Substitutions in a minibinder against SsrA-binding protein

Target, SsrA-binding protein: MFETMKNIAQNRKAFHDYEILDKVEAGIALTGAEVKSIRAGKVNLTDSYAQCIHGEIFITSLHISTYERGGLYTPDPYRKRKLLLKKRQIIEFCNEVERKHLTLIPLSLYFKEQWVKVELGLCRGRKKFDKRQKIADEESKRRISQLFGKRR

Starting binder: DGLEVPREYLEFFRQQPDFDAEDLAWMKQGFAGTIRDELKDPAEAAELRRLVAEFEREWLAAQ

Here is the predicted structure of the unmutated complex.
Amino acid sequence: MFETMKNIAQNRKAFHDYEILDKVEAGIALTGAEVKSIRAGKVNLTDSYAQCIHGEIFITSLHISTYERGGLYTPDPYRKRKLLLKKRQIIEFCNEVERKHLTLIPLSLYFKEQWVKVELGLCRGRKKFDKRQKIADEESKRRISQLFGKRR
Amino acid sequence: DGLEVPREYLEFFRQQPDFDAEDLAWMKQGFAGTIRDELKDPAEAAELRRLVAEFEREWLAAQ
Repeated sequence: MFETMKNIAQNRKAFHDYEILDKVEAGIALTGAEVKSIRAGKVNLTDSYAQCIHGEIFITSLHISTYERGGLYTPDPYRKRKLLLKKRQIIEFCNEVERKHLTLIPLSLYFKEQWVKVELGLCRGRKKFDKRQKIADEESKRRISQLFGKRR
Repeated sequence: DGLEVPREYLEFFRQQPDFDAEDLAWMKQGFAGTIRDELKDPAEAAELRRLVAEFEREWLAAQ
């Protein structure tokens, strides 16, 4: 049986606010209590972002609620969390952020086996009317596909 | 080189003051999946098994 990936959360607002230029899968340094909270669906990805700090990448403003049996040292729900990537990947993405003035946005969280993974997006902010154009273009593409039905 | 990220996880877990037996079991299951699904080089799989066993021995000795 294939090990299937299980979606946890999607940052749907990111598609409206940003043009997504590239993506990478990252691990995330979580305590056992945080993993348990995520399994219970107590996580909010909205308005989170990632920052390059001292040669590492951290997610900021990711909310993971306290798990009821998390022990004496329950982590701050909003603590910054280190993303786990190969050093080459960190250098590549952080150089692009600095050179092109881009933003790192967590696009989704999912389980891959026992590990929580983050789909990290390299993003550029959208102007208001660019968002309108993208929506219109996608609707047009769907209609054209429906009209020509035999295309695959 | 496929062990770069696993080593980062192990370093993080060593720094957690409330790491308990449930966390250990969870970590071992996660790395078993990594060995099965992500590490193609048998030498890397063997080294990760060794690193996890070393972590467990050190953790048990500290309890």

All structures and binding outcomes here were predicted by computation, not measured.

1. D37N, in the binder's second helix, made the modelled interaction stronger. The aspartate had sat near target E113, one negative charge beside another. Asparagine, similar in size but neutral, hydrogen-bonded to E113 and rested against target E3. Trading repulsion for a hydrogen bond probably explained the gain, even though binder E38 now lay near the like charge of E3. This variant became the incumbent, the design on which further substitutions were made.

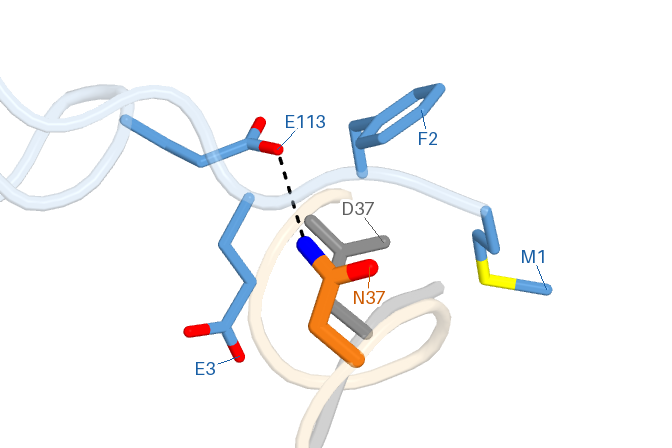
D37N with target M1, F2, E3 and E113, showing the old side chain in gray, the new one in orange and target residues in blue. Throughout, dashed lines are the polar contacts of just the one model drawn; a bond that most other predictions lack is treated as absent in the text.

2. R36M, one position earlier in helix 2, was expected to reduce affinity. Arginine had formed a salt bridge with target E113, whereas methionine found no lasting partner. The unfavorable approach of binder E38 to target E3 also disappeared, but apparently this did not make up for losing a positive charge beside E113. R36 stayed.

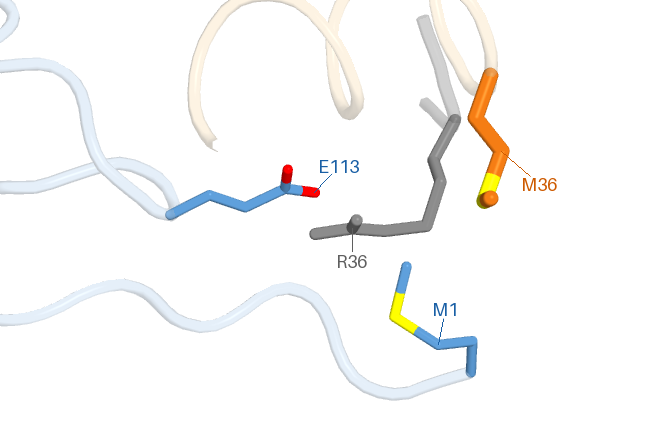
R36M shown with target M1 and E113.

3. With D18W, in the loop between helices 1 and 2, the modelled interaction got much weaker. The aspartate had only grazed target R69 in the incumbent, yet the tryptophan variant could not be placed reliably on the target. A bulky ring may have fitted poorly where a small acid had been, or it may have distorted the loop. The substitution was dropped.

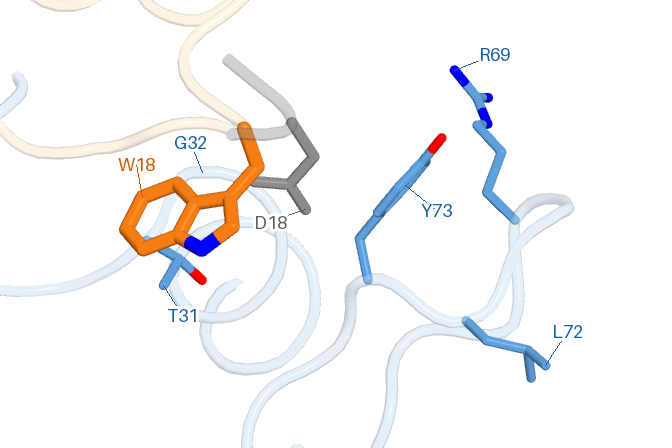
D18W shown with target T31, G32, R69, L72 and Y73.

4. F19Y, in the same loop, was expected to reduce affinity sharply. Neither ring made a consistent contact with the target, but binder W26 lost its hydrogen bond to the backbone of target Q114. Tyrosine adds only a hydroxyl, so a plausible reading is that this polar group disturbed the binder's internal packing and shifted helix 2. The incumbent kept F19.

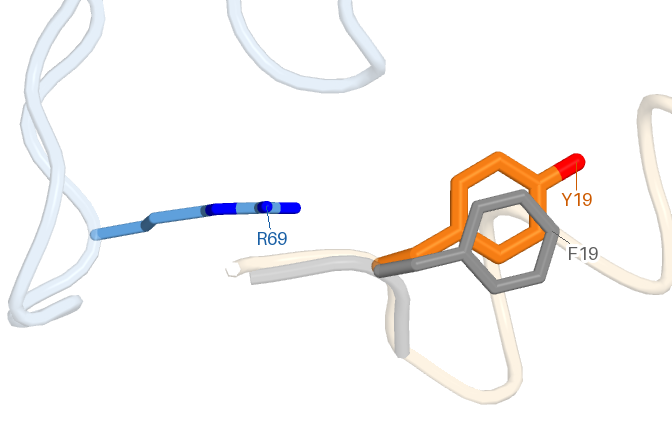
F19Y shown with target R69.

5. D1S, at the binder's N-terminus, strengthened the modelled interaction and was carried forward. Aspartate and serine each made only glancing contact with target K86, so the contacts did not explain the improvement. Charge alone would have suggested keeping an acid near that lysine.

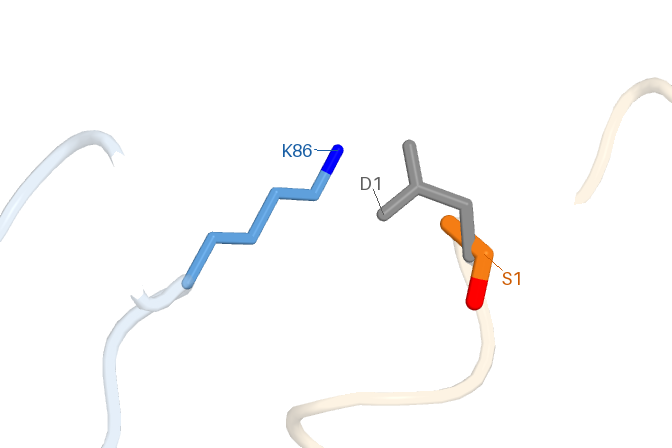
D1S shown with target K86.

6. S1W/E22D, changing the N-terminus and helix 2, weakened the modelled interaction. Tryptophan came to lie against target K117. However, aspartate, one methylene shorter than glutamate, failed to keep the salt bridge from position 22 to target K86's distant sequence neighbor K36, and a bridge that binder D18 made to target R69 in the incumbent also vanished. The lost charge pairs may have outweighed the new contact, though neither substitution was tested alone. Both were discarded.

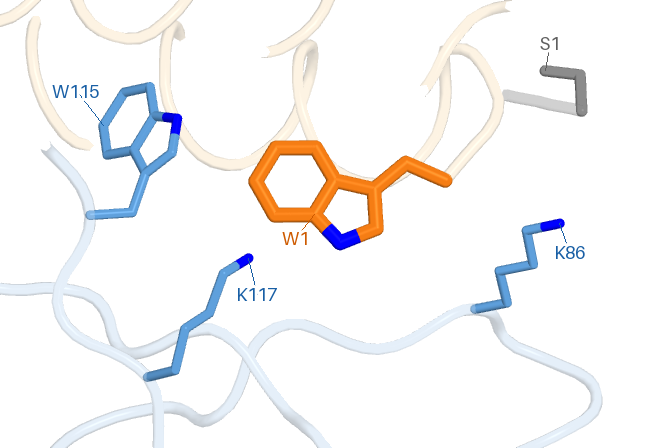
S1W with target K86, W115 and K117, the old binder overlaid on the new pose.

7. E8N/Q29E, with one substitution in each of the first two helices, was expected to enhance affinity. Binder E8 had been in mixed surroundings, bridging to target K82 and touching L84 while lying near the target's negatively charged E56. Asparagine gave up both the attraction and the repulsion and merely brushed target L84 and L85. At position 29, glutamate stayed against target Q114 but lost the hydrogen bond that glutamine had made. Relief of repulsion may have helped, but the credit could not be divided. Both substitutions joined the incumbent.

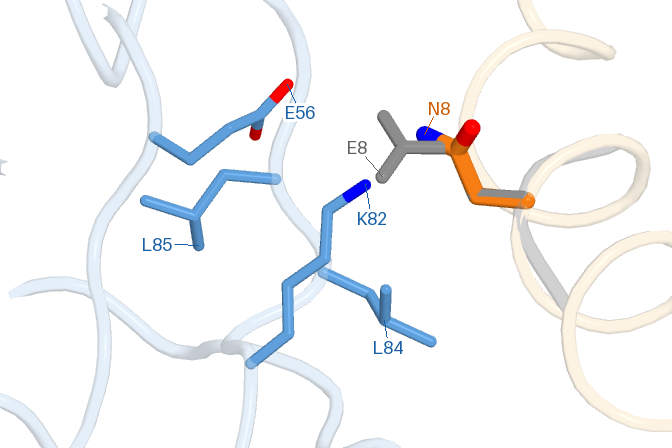
E8N shown with target E56, K82, L84 and L85.

8. G30I, in helix 2, left the modelled interaction far weaker. The glycine backbone had hydrogen-bonded to target W115. With isoleucine, this position no longer held on to the target, and the binder adopted a different pose. Having no side chain probably let the helix approach the tryptophan closely, which a branched residue would obstruct. G30 was retained.

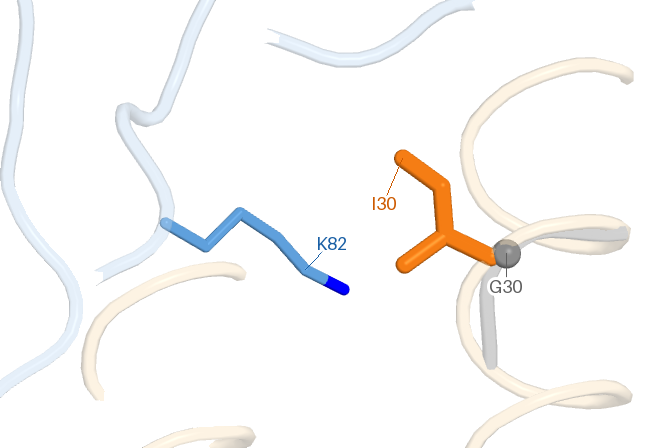
G30I with target K82, the old binder overlaid on the new pose.

9. E4D, in helix 1, left predicted affinity essentially unchanged. Both acids lay against target K86, and aspartate added a hydrogen bond to the backbone of target K87. Binder N8 also gained a hydrogen bond to target K82 and closer contact with L84. These additions brought no clear advantage, suggesting that either acid suited this lysine-rich patch. The incumbent kept E4.

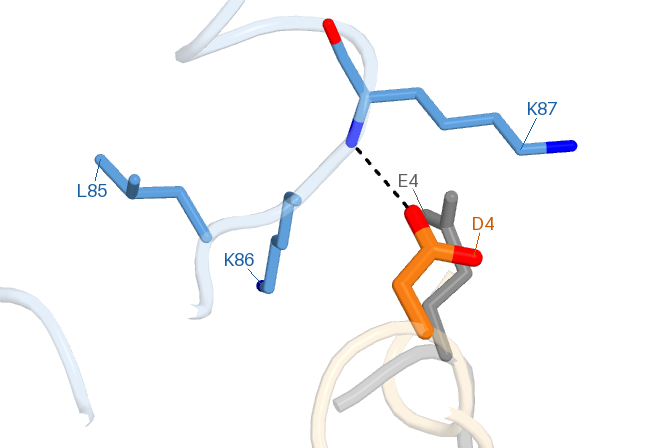
E4D shown with target L85, K86 and K87.

10. After F31M, in helix 2, the modelled interaction was about as strong as before. Methionine leaned on target W115 just as phenylalanine had. A flexible nonpolar chain thus seemed able to do the ring's job, implying that this contact did not need to be aromatic. With nothing gained, F31 remained.

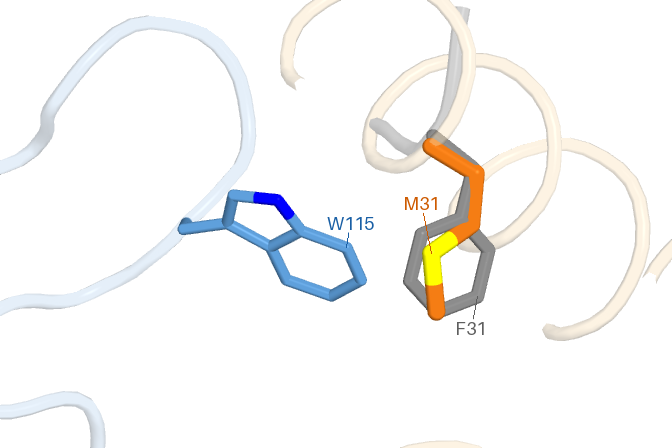
F31M shown with target W115.

11. D20S, in the loop leading into helix 2, made no real difference to expected affinity. Serine lost the aspartate's salt bridge to target R69 and formed nothing durable in its place, and the bridge from binder D18 to R69 went too. These pairs apparently contributed little on balance, as can happen when charged groups are nearly as well satisfied by water. The incumbent was unchanged.

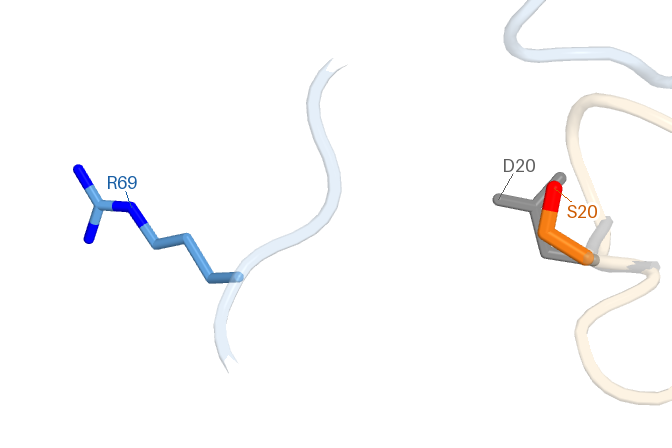
D20S shown with target R69.

12. E4F/N8G, both in helix 1, was expected to reduce affinity greatly. Binder E4 had rested on target K86 and N8 had skimmed target L84 and L85, but the variant had no dependable binding arrangement. Phenylalanine removed an acid beside a lysine, while glycine tends to destabilize helices. Either or both could have been responsible, and neither was kept.

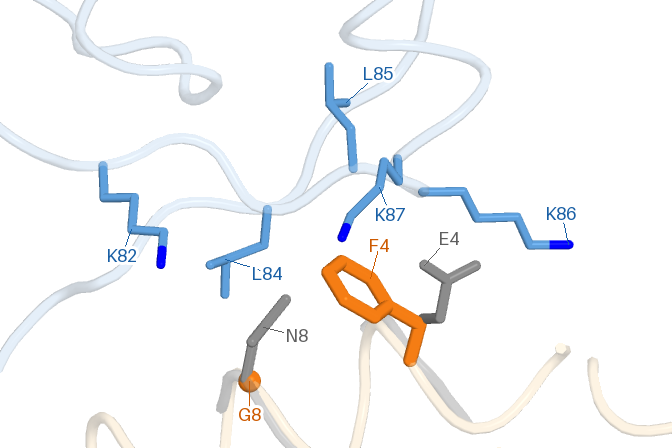
E4F/N8G with target K82, L84, L85, K86 and K87, the variant overlaid on the earlier design's pose.

13. E4G/F13L, also in helix 1, made the modelled interaction much weaker. The binder settled differently on the target. Position 4 lost its contact with target K86, and position 13, where phenylalanine had met target W115, now touched K86 instead. Poorer packing around the tryptophan and a helix loosened by glycine were both plausible causes, which this pair could not separate. The incumbent stood.

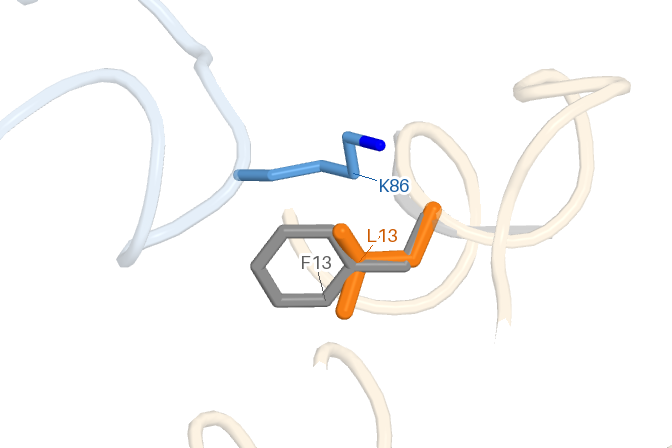
F13L with target K86, the old binder overlaid on the new pose.

14. D20L, back in the loop before helix 2, was expected to enhance affinity. Leucine replaced the salt bridge to target R69 with packing against that residue, and binder E22 picked up a bridge to the same arginine. Since serine had removed the charge without benefit, the gain probably came from what leucine added: a nonpolar surface suited to arginine's long side chain, with E22 available to pair with its charged tip. L20 entered the incumbent.

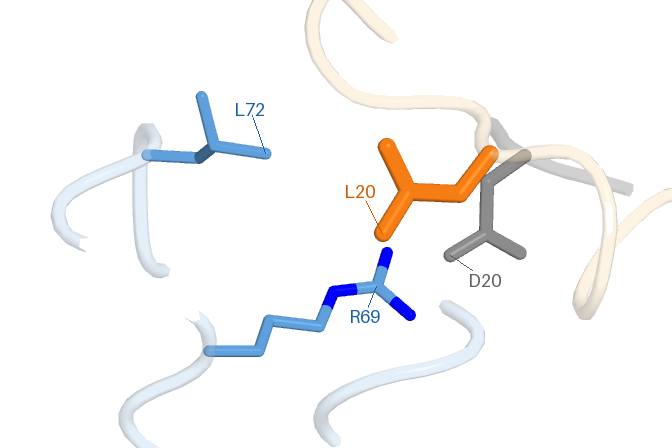
D20L shown with target R69 and L72.

15. E29T/G33V, in helix 2, left the modelled interaction roughly where it was. Threonine preserved the contact with target Q114, and valine sat against target E113, which glycine had hardly reached. Meanwhile binder R36 lost its salt bridge to E113, and binder N37 lost contact with target E3. The gains and losses may have cancelled, and the pair was not adopted.

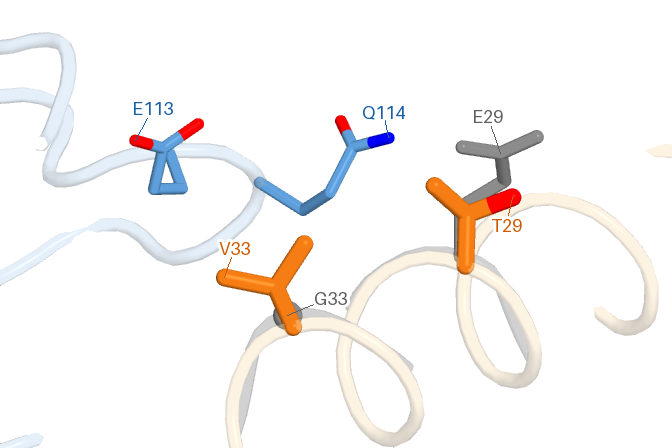
E29T/G33V shown with target E113 and Q114.

16. D23L, early in helix 2, caused a large drop in predicted affinity. The aspartate had formed a salt bridge with target R69, and with leucine the binder's placement became uncertain. The exchange that had helped at position 20 therefore did not transfer, despite the shared partner. Position 23 may have supplied a more important countercharge, especially with D20 already gone. D23 stayed.

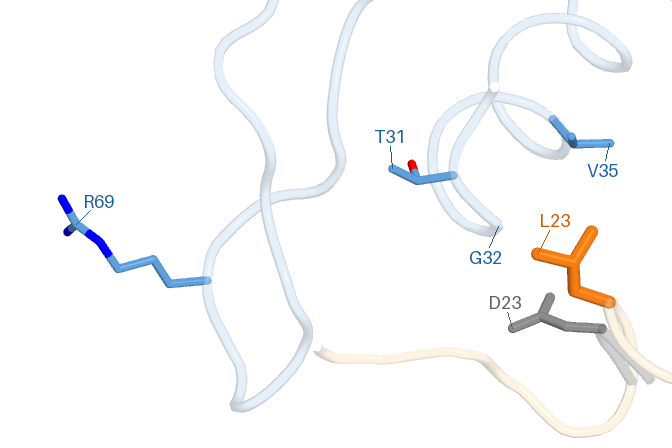
D23L shown with target T31, G32, V35 and R69.

17. Y9V, in helix 1, weakened the modelled interaction severely. Tyrosine had lain against both L84 and W115 on the target's strands, and the much shorter valine held neither. Binder W26 also lost its hydrogen bond to the target Q114 backbone, and binder R36 lost its bridge to target E113. These losses suggested that the large ring helped seat helix 2 as well as its own helix. Y9 was kept.

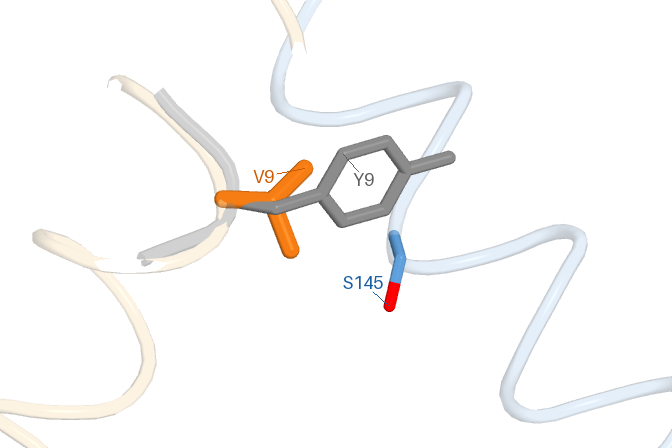
Y9V with target S145, the old binder overlaid on the new pose.

18. F12G, about a turn further along helix 1, was expected to reduce affinity by a wide margin. The ring had covered target loop residues A29, L30 and T31, and without it no convincing complex emerged. Glycine probably cost both a broad packing surface and some helix stability. The substitution was rejected.

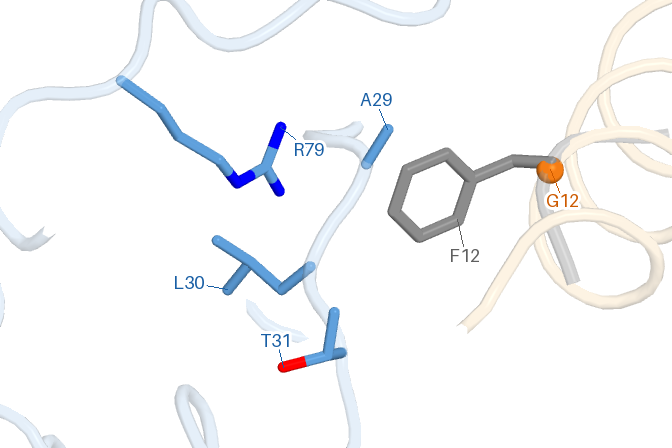
F12G with target A29, L30, T31 and R79, the variant overlaid on the earlier design's pose.

The best design overall was variant 14, carrying D1S/E8N/D20L/Q29E/D37N. Its modelled interaction was far stronger than that of the starting binder, and its interface was predicted with confidence.

Final binder: SGLEVPRNYLEFFRQQPDFLAEDLAWMKEGFAGTIRNELKDPAEAAELRRLVAEFEREWLAAQ

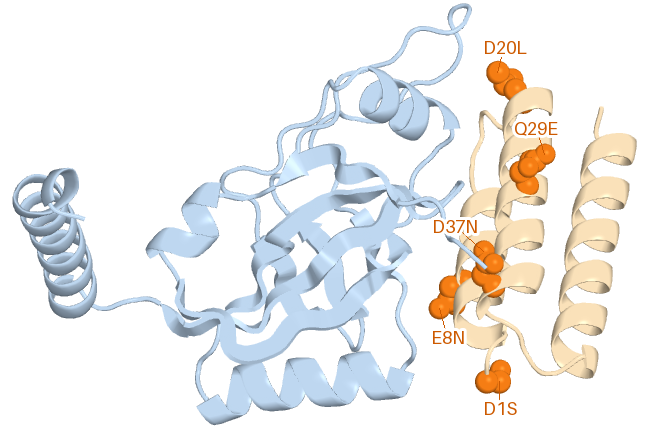
The whole final complex, with the target in pale blue, the binder in pale orange and side chains that differ from the start as orange spheres.

Taken together, the predictions favored a binder that surrounded target W115 and its neighbors with large, mostly nonpolar side chains. Binder Y9, F13, W26 and F31 all met that tryptophan, the G30 backbone and T34 hydrogen-bonded to it, and F12 covered target A29 to T31. Single substitutions supported keeping large rings at 9 and 12 and glycine at 30, while position 31 accepted methionine.

Around that center, the predictions favored matching the target's local charge. Binder R36 and a neutral hydrogen-bonding residue at 37 suited target E113. Acids at 18, 22 and 23 faced target R69, with E22 also reaching target K36, while leucine did better at 20 than aspartate or serine. Either acid served at 4, serine was preferred to aspartate at 1, and N8 and E29 were supported only as a pair.

The changes to avoid, by these predictions, were bulk at 18 or 30, small residues at 9 or 12, an acid at 37, and nonpolar replacements for the charges at 23 and 36. Tyrosine at 19 was also strongly disfavored, even though that position had no stable contact with the target.